# Substitutions in an antibody Fv against the PAN1 EH domain

The target is the EH domain of actin cytoskeleton-regulatory complex protein PAN1 from *Eremothecium gossypii*.

Target sequence: DQAKFETLFRSAVRPGATTITGEDCKHILLRSGLSPFQLGLIWTLCDTNNAGELLFPEFALAMHLVNGVLQGERIPRALDSKVKNEVSSF

Starting Fv: VH: QVQLVQSGAEVKKPGSSVKVSCKASGGSFSSDYISWVRQAPGQGLEYLGWIVAKYGITKYNEKFKGRVTITADKSTSTAYMELSSLRSEDTAVYYCARDGFKWFNNDDYRTYWGQGTMVTVSS VL: DVVMTQSPLSLPVTLGQPASISCRSSQSLLYSDGQLALYWFQQRPGQSPRRLIYKASNRDSGVPDRFSGSGSGTDFTLKISRVEAEDVGVYYCMQESQTPPTFGQGTKLEIK

Co-folded model of the target and the binder:
Amino acid sequence: DQAKFETLFRSAVRPGATTITGEDCKHILLRSGLSPFQLGLIWTLCDTNNAGELLFPEFALAMHLVNGVLQGERIPRALDSKVKNEVSSF
Amino acid sequence: QVQLVQSGAEVKKPGSSVKVSCKASGGSFSSDYISWVRQAPGQGLEYLGWIVAKYGITKYNEKFKGRVTITADKSTSTAYMELSSLRSEDTAVYYCARDGFKWFNNDDYRTYWGQGTMVTVSS
Amino acid sequence: DVVMTQSPLSLPVTLGQPASISCRSSQSLLYSDGQLALYWFQQRPGQSPRRLIYKASNRDSGVPDRFSGSGSGTDFTLKISRVEAEDVGVYYCMQESQTPPTFGQGTKLEIK
């Protein structure tokens, strides 16, 4: 799964880029069929620095949350502090 | 100003197909959701599906069991909804609607509707 | 699918008096950031629906301030503080928390 997410990330960003923009991420996340409301919530959780773009670990977390919702899981109210620190560190 | 103009009324026989068009003007067509909703006479609203034309990505209400196909032509800013294997219960006004889709909790998220297209299915 | 239940289905109101329409969802529409995926639409006779309220309590541009929305979790209310003749029509709530979006049955507002 992480290898798939890394391939998607690299395909959506310019060579050498370390982040994916909101618009490029939108293209990928729309394929899930989740509602705009659900996708917005997931984005807000994963853009941990409010940067308007995601680092790869943040993007991988977003994809994980999308897959969880597709399997009937709820979007969490907040990231666990350990998870948040892990995905926001570069 | 955003406007959505739909094709005219149609009368169809059971078992046939109908394709309704929805032409957008005055706004960003390709990056917004273009949704389709129908309203049977004297009934409420029922969602059919959506497309984001920029990416060609669609989602359909499972109720229609693959009978609905939504497409778009970016060059003409026109979305299409095709419903196949028509039955009498498909008689309805079909609306397209444009929903803004933004990540950042944008308070100007807005929905615009076309004028509706009456589709009558009768033998 | 999320079931949306409106009451009343018919609402005769005297001009200038308040009106209140209830909407209940079969599951919570509240998300982690405090937002509610609940929307209100107005359909005047012979017209397309028009969105009035988004995210439970926010009026769309051009919607008169006599319209207000409120609610939490599964119970939502649309209020009109002073009904005017132009308010005649059918009002629908809609959820967008899960696909497919679903609508309430509608509440027909009429002037007595």

Every structure and binding effect here is computed, not measured.

## H:tyrosine 109 to leucine, L:tyrosine 31 to phenylalanine, L:serine 32 to alanine, L:glutamate 96 to aspartate

H: and L: mark the binder's heavy and light chains, unprefixed residues are the target's, and numbering is sequential along each chain.

L:Tyr31 lies against Phe37, Gln38, Leu41 and Ile75. L:Ser32 touches Arg77 and hydrogen-bonds to Pro76's backbone. L:Glu96 bonds through its backbone to Ser35, while H:Tyr109 has no lasting contact. What happens if we change all four?

Predicted binding weakens, so the starting design remains the parent, the one we build on. Without a reliable structure, we cannot single out a cause.

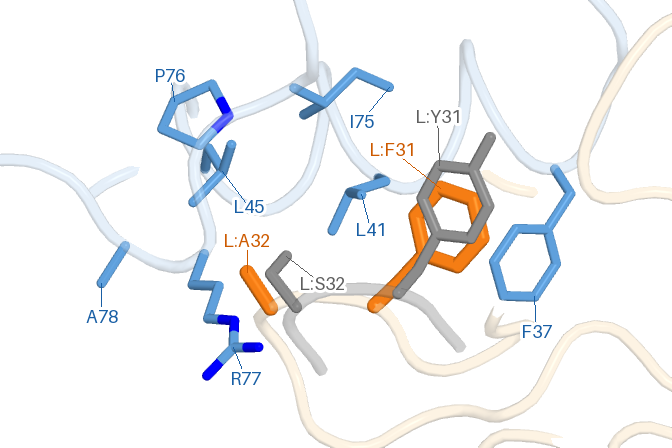
L:tyrosine 31 to phenylalanine and L:serine 32 to alanine near Phe37 and Pro76, with old side chains gray, new ones orange and target residues blue. Each close-up shows one of several predicted models, with close polar atoms joined by dashes; a bond that most other predictions lack is treated as absent in the text.

## H:phenylalanine 101 to proline

H:Phe101 rests against Lys26, Leu30 and Pro36, and its backbone hydrogen-bonds to Lys26. Is proline likely to harm binding?

Yes, it is predicted to. The new placement is uncertain, but losing the aromatic ring and constraining the backbone could both be costly.

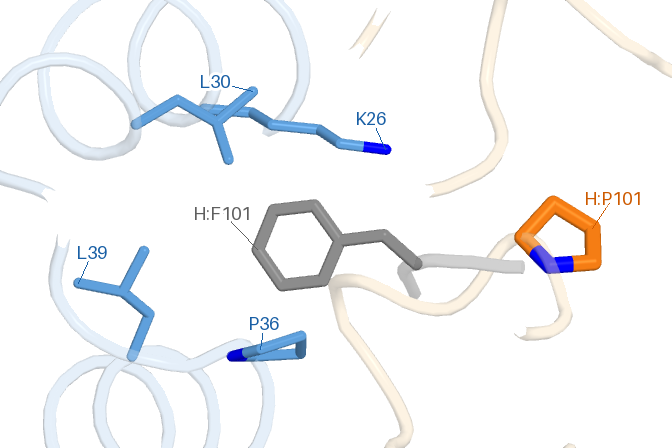
H:phenylalanine 101 to proline, beside Lys26, Leu30 and Pro36.

## H:tyrosine 55 to threonine, H:tryptophan 103 to threonine

H:Tyr55 hydrogen-bonds to Glu23 and covers His27 and Leu30. H:Trp103 nestles among the helical residues Cys25, Lys26, Leu29, Leu39, Gly40 and Trp43. Are two threonines predicted to strengthen or weaken binding?

Probably to weaken it. No dependable structure emerges, though threonine may be too short to replace one or both rings.

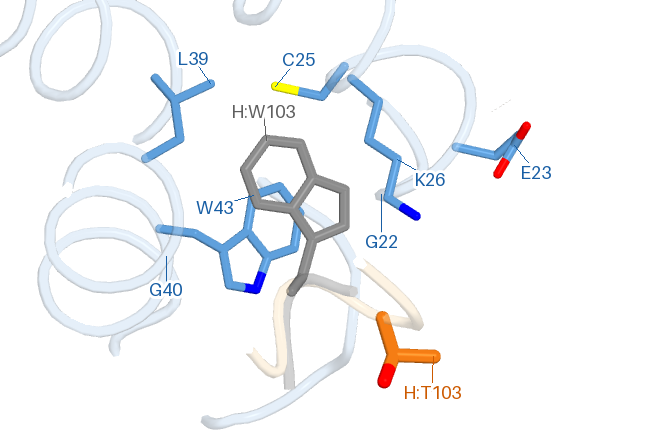
H:tryptophan 103 to threonine, near Cys25, Lys26 and Trp43.

## H:tyrosine 55 to leucine

Now only the tyrosine facing Glu23, His27 and Leu30 changes. Would you say leucine raises binding?

It doesn't; predicted binding falls. Its contacts are unresolved, but like threonine, leucine lacks tyrosine's flat ring and far-reaching hydroxyl, which may explain the loss.

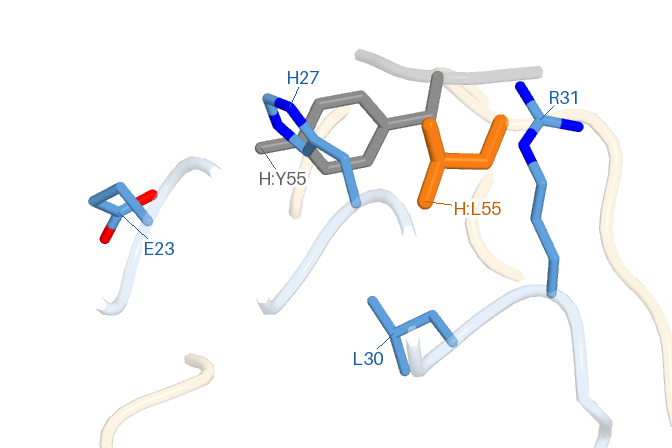
H:tyrosine 55 to leucine, beside Glu23, His27 and Leu30.

## L:tyrosine 31 to histidine

L:Tyr31 meets the largely nonpolar patch of Phe37, Gln38, Leu41 and Ile75. Your verdict on histidine?

Probably detrimental, by prediction. The geometry is unsettled, but a smaller, more polar ring plausibly suits this patch less well.

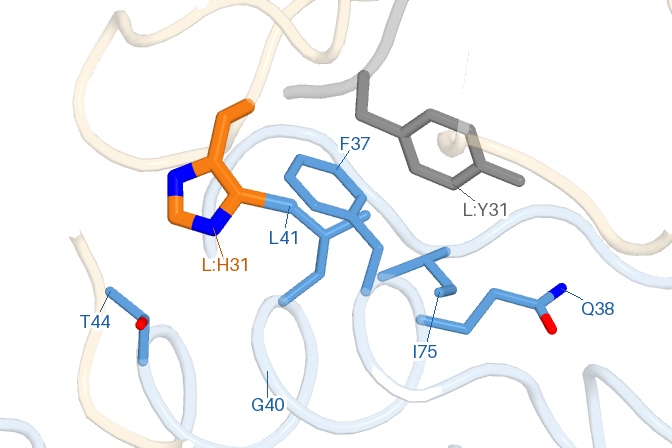
L:tyrosine 31 to histidine, near Phe37, Leu41 and Ile75.

## H:tryptophan 103 to glutamine

This tryptophan spans the surface from Cys25 and Lys26 to Trp43. Can you tell me whether binding gets worse or better with glutamine?

Most likely neither: predicted binding holds, and the parent stays. There is no trustworthy structure to explain this, but the large ring appears dispensable.

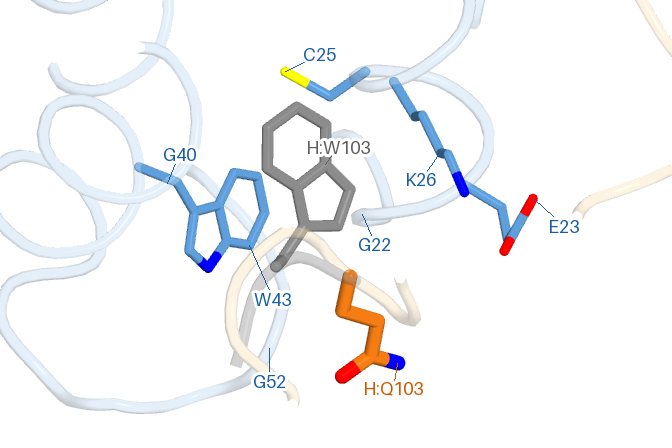
H:tryptophan 103 to glutamine, near Lys26, Gly40 and Trp43.

## H:isoleucine 57 to threonine, H:tryptophan 103 to leucine, H:asparagine 106 to phenylalanine, L:glutamate 96 to aspartate

H:Ile57 touches Leu30 and Arg31, H:Trp103 sits by Lys26 and Trp43, and L:Glu96's backbone bonds to Ser35. H:Asn106 has no regular target partner. What happens if we go with these four substitutions?

Predicted binding improves slightly, and this design becomes the parent. H:Thr57 keeps Arg31, H:Leu103 meets Gly22, Lys26, Leu29 and Trp43, H:Phe106 covers Gly40, and L:Asp96 touches Phe37. Elsewhere, H:Tyr33 gains a hydrogen bond to Leu34's backbone, while the polar links to Glu23 and Pro76 disappear. Glycine leaves room on a helix for a ring to lie flat, which may help, but no substitution earns the credit alone.

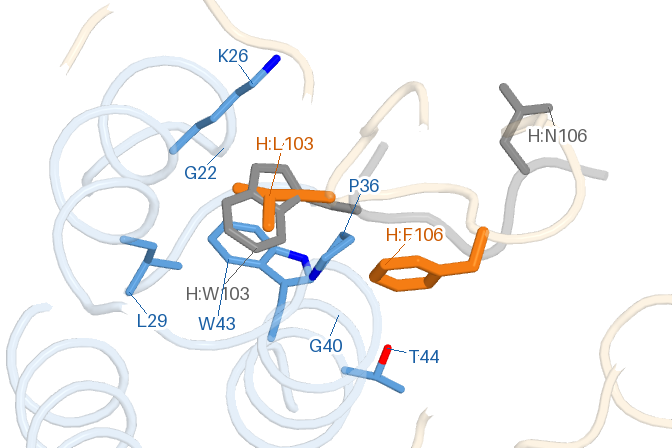
H:tryptophan 103 to leucine and H:asparagine 106 to phenylalanine, near Lys26, Gly40 and Trp43.

## L:aspartate 33 to glycine

In this parent, L:Asp33 leans on Thr44. Is glycine likely to be harmful?

No, it is predicted to help, and we carry it forward. L:Gly33 makes no persistent contact, while L:Ser97 gains one with Phe37. Removing a charge near nonpolar surface, or freeing the loop, may improve the fit.

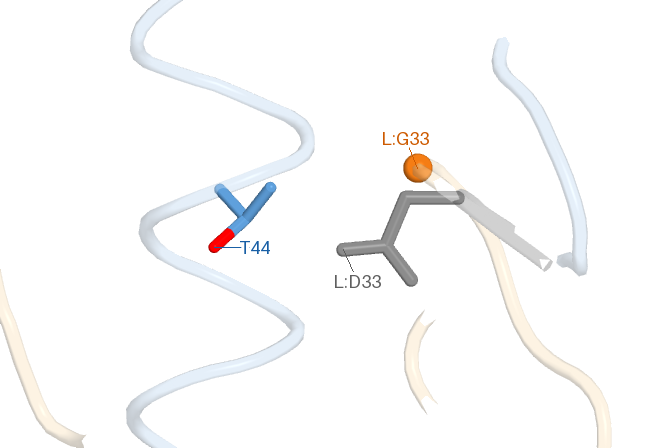
L:aspartate 33 to glycine, beside Thr44.

## L:serine 28 to tyrosine, L:aspartate 96 to isoleucine

L:Ser28 grazes Arg77, and L:Asp96 lies against Phe37. Should these more hydrophobic residues strengthen or weaken binding?

They are predicted to weaken it. L:Tyr28 finds no stable partner, and L:Ile96 still touches Phe37. H:Trp50 loses its hydrogen bond to Gly33's backbone, so the pair may disturb the neighbouring fit.

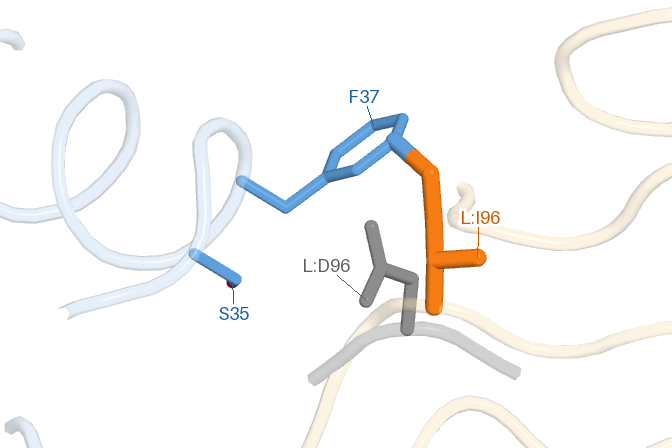
L:aspartate 96 to isoleucine, beside Ser35 and Phe37.

## L:glutamine 35 to asparagine, L:threonine 99 to valine

L:Gln35 contacts Phe37 and Leu41, while L:Thr99 only brushes Gln38. Your verdict on this pair?

Beneficial, the prediction says, and both join the parent. L:Asn35 keeps Phe37, L:Val99 still brushes Gln38, and L:Gln27 gains a hydrogen bond to Arg74. The loops may settle better, though the local contacts hardly explain the gain.

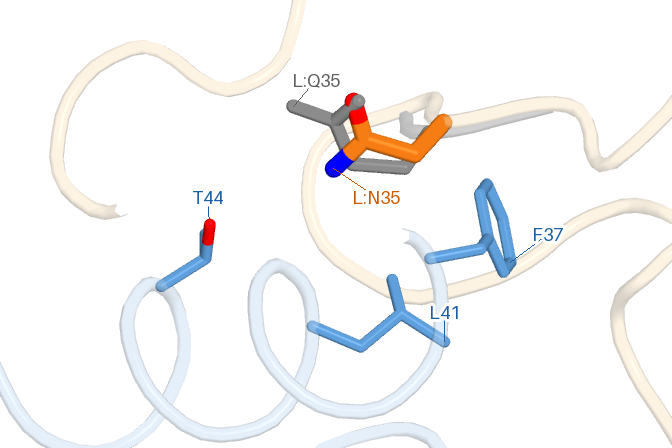
L:glutamine 35 to asparagine, near Phe37 and Leu41.

## H:glycine 56 to aspartate, L:serine 97 to glycine

H:Gly56 has no firm target contact, while L:Ser97 rests on Phe37. Does binding get worse or better with these substitutions?

Worse, as modelled. H:Asp56 finds no partner, and L:Gly97 trades Phe37 for a backbone hydrogen bond to Gln38. Despite new bonds to His27, H:Trp50 and H:Thr57 lose theirs to the target backbone. Either substitution could be responsible.

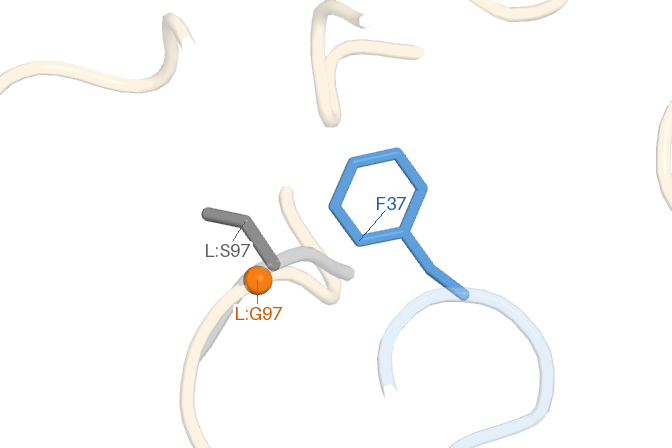
L:serine 97 to glycine, beside Phe37.

## H:phenylalanine 104 to arginine

H:Phe104 lies against Trp43. Can you tell me whether arginine makes binding worse or better?

Most likely neither; predicted binding is level, and the parent stands. Arginine keeps Trp43 and reaches Gly22 and Gly52. Its long chain and flat tip may simply stand in for the ring.

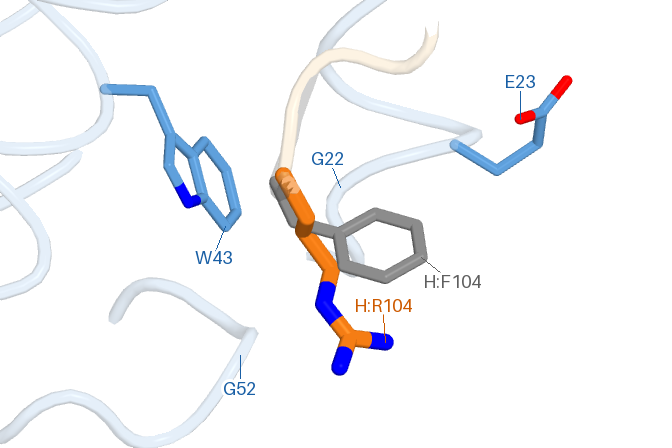
H:phenylalanine 104 to arginine, near Gly22, Trp43 and Gly52.

## H:phenylalanine 104 to arginine, H:threonine 111 to alanine

Again H:Phe104 starts on Trp43, while H:Thr111 has no sustained contact. What happens if we change both?

Nothing really; predicted binding is roughly unchanged, and neither is kept. H:Arg104 touches Trp43 and Gly52, and H:Ala111 stays unengaged, suggesting both positions have some latitude.

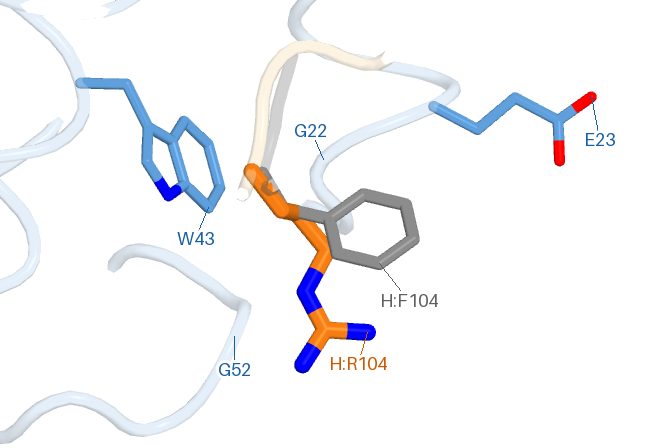
H:phenylalanine 104 to arginine, beside Trp43 and Gly52.

## L:serine 32 to alanine, L:leucine 36 to isoleucine

L:Ser32 now touches Leu45, and L:Leu36 skims Phe37. Is this pair likely to harm binding?

No, it is predicted to be neutral, so the parent remains. L:Ala32 forms a backbone-to-backbone hydrogen bond with Arg77, L:Ile36 still skims Phe37, and H:Phe104 leaves Trp43. Gains and losses may cancel.

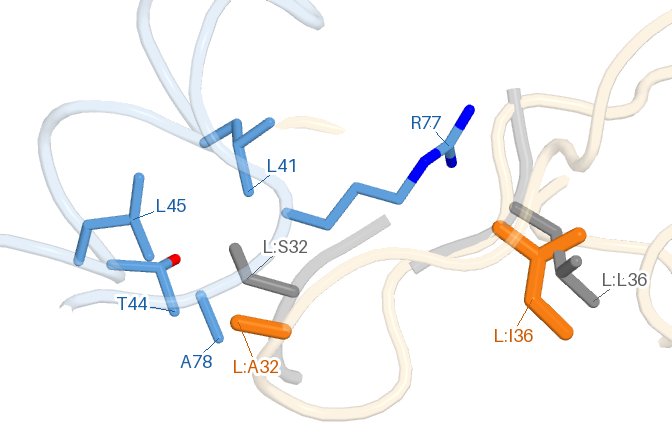
L:serine 32 to alanine and L:leucine 36 to isoleucine, with Leu41, Leu45 and Arg77.

## H:glycine 100 to proline, H:threonine 111 to alanine, L:leucine 36 to isoleucine, L:serine 97 to glycine

Neither heavy-chain residue steadily engages the target. L:Leu36 grazes Phe37, and L:Ser97 sits against it. Is this design predicted to strengthen or weaken binding?

To weaken it. L:Gly97 again swaps Phe37 for Gln38. H:Pro100 finds no contact, and nearby H:Phe101 loses its bond to Lys26 as H:Leu103 leaves Cys25 and Lys26. Proline may distort that loop, though L:Gly97, shared with an earlier setback, is also suspect.

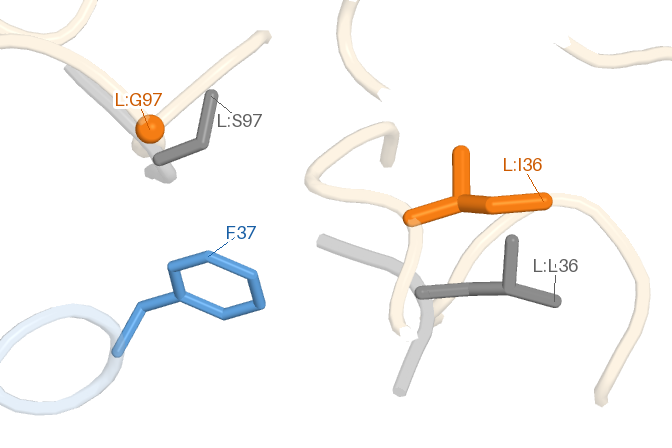
L:serine 97 to glycine and L:leucine 36 to isoleucine, around Phe37.

## H:threonine 57 to isoleucine, H:phenylalanine 101 to aspartate

H:Thr57 touches Arg31 and Gly33 and hydrogen-bonds to Arg31's backbone. H:Phe101 covers Lys26, Leu30, Pro36 and Leu39, with its backbone bonded to Lys26. Would you say this pair raises binding?

It doesn't; predicted binding drops sharply, and the binder shifts. H:Ile57 touches Leu30 and Arg31 without the hydrogen bond. H:Asp101 forms a salt bridge with Lys26 but loses the ring's packing. An ion pair probably cannot repay that loss, although the two substitutions are not separated here.

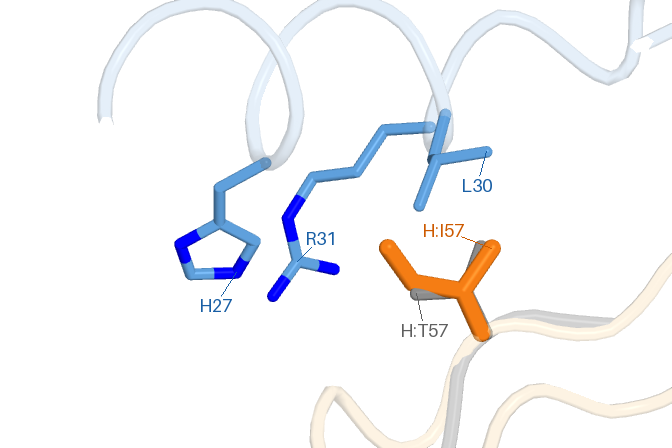
H:threonine 57 to isoleucine near His27, Leu30 and Arg31, with the old binder laid onto the new pose.

## What this target wants from a binder

The best design is the parent left by the tenth, predicted to bind far better than the start, with moderate confidence in its interface. Its new residues are H:Thr57, H:Leu103, H:Phe106, L:Gly33, L:Asn35, L:Asp96 and L:Val99.

Final Fv: VH: QVQLVQSGAEVKKPGSSVKVSCKASGGSFSSDYISWVRQAPGQGLEYLGWIVAKYGTTKYNEKFKGRVTITADKSTSTAYMELSSLRSEDTAVYYCARDGFKLFNFDDYRTYWGQGTMVTVSS VL: DVVMTQSPLSLPVTLGQPASISCRSSQSLLYSGGNLALYWFQQRPGQSPRRLIYKASNRDSGVPDRFSGSGSGTDFTLKISRVEAEDVGVYYCMQDSQVPPTFGQGTKLEIK

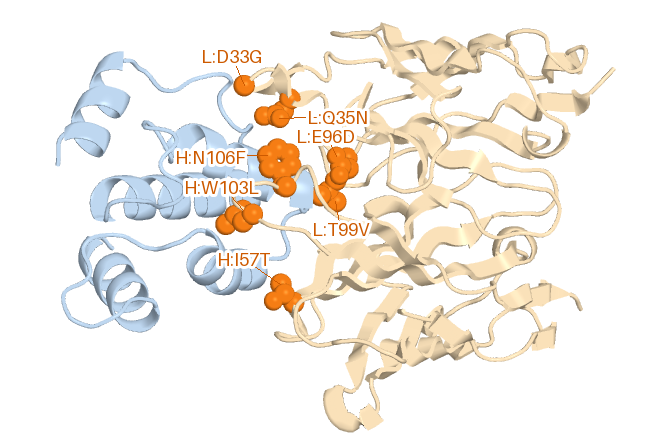
The whole final complex, with the target pale blue, the binder pale orange and substituted side chains as orange spheres.

The predictions favor aromatic rings on the target's nonpolar helical surfaces: H:Phe101 and H:Tyr55 around Leu30, and L:Tyr31 on Phe37 and Leu41. In the final model, H:Tyr33, H:Trp50 and H:Thr57 add hydrogen bonds to the target backbone, while H:Phe106 and the compact L:Asn35, L:Asp96 and L:Ser97 surround Phe37.

They also favor glycine over aspartate at L:33, and tolerate a side chain smaller than tryptophan at H:103 and arginine at H:104. They disfavor losing the rings at H:55 and H:101, and probably histidine at L:31. H:Pro100, L:Ile96 and L:Gly97 deserve caution, though each appears only alongside other substitutions.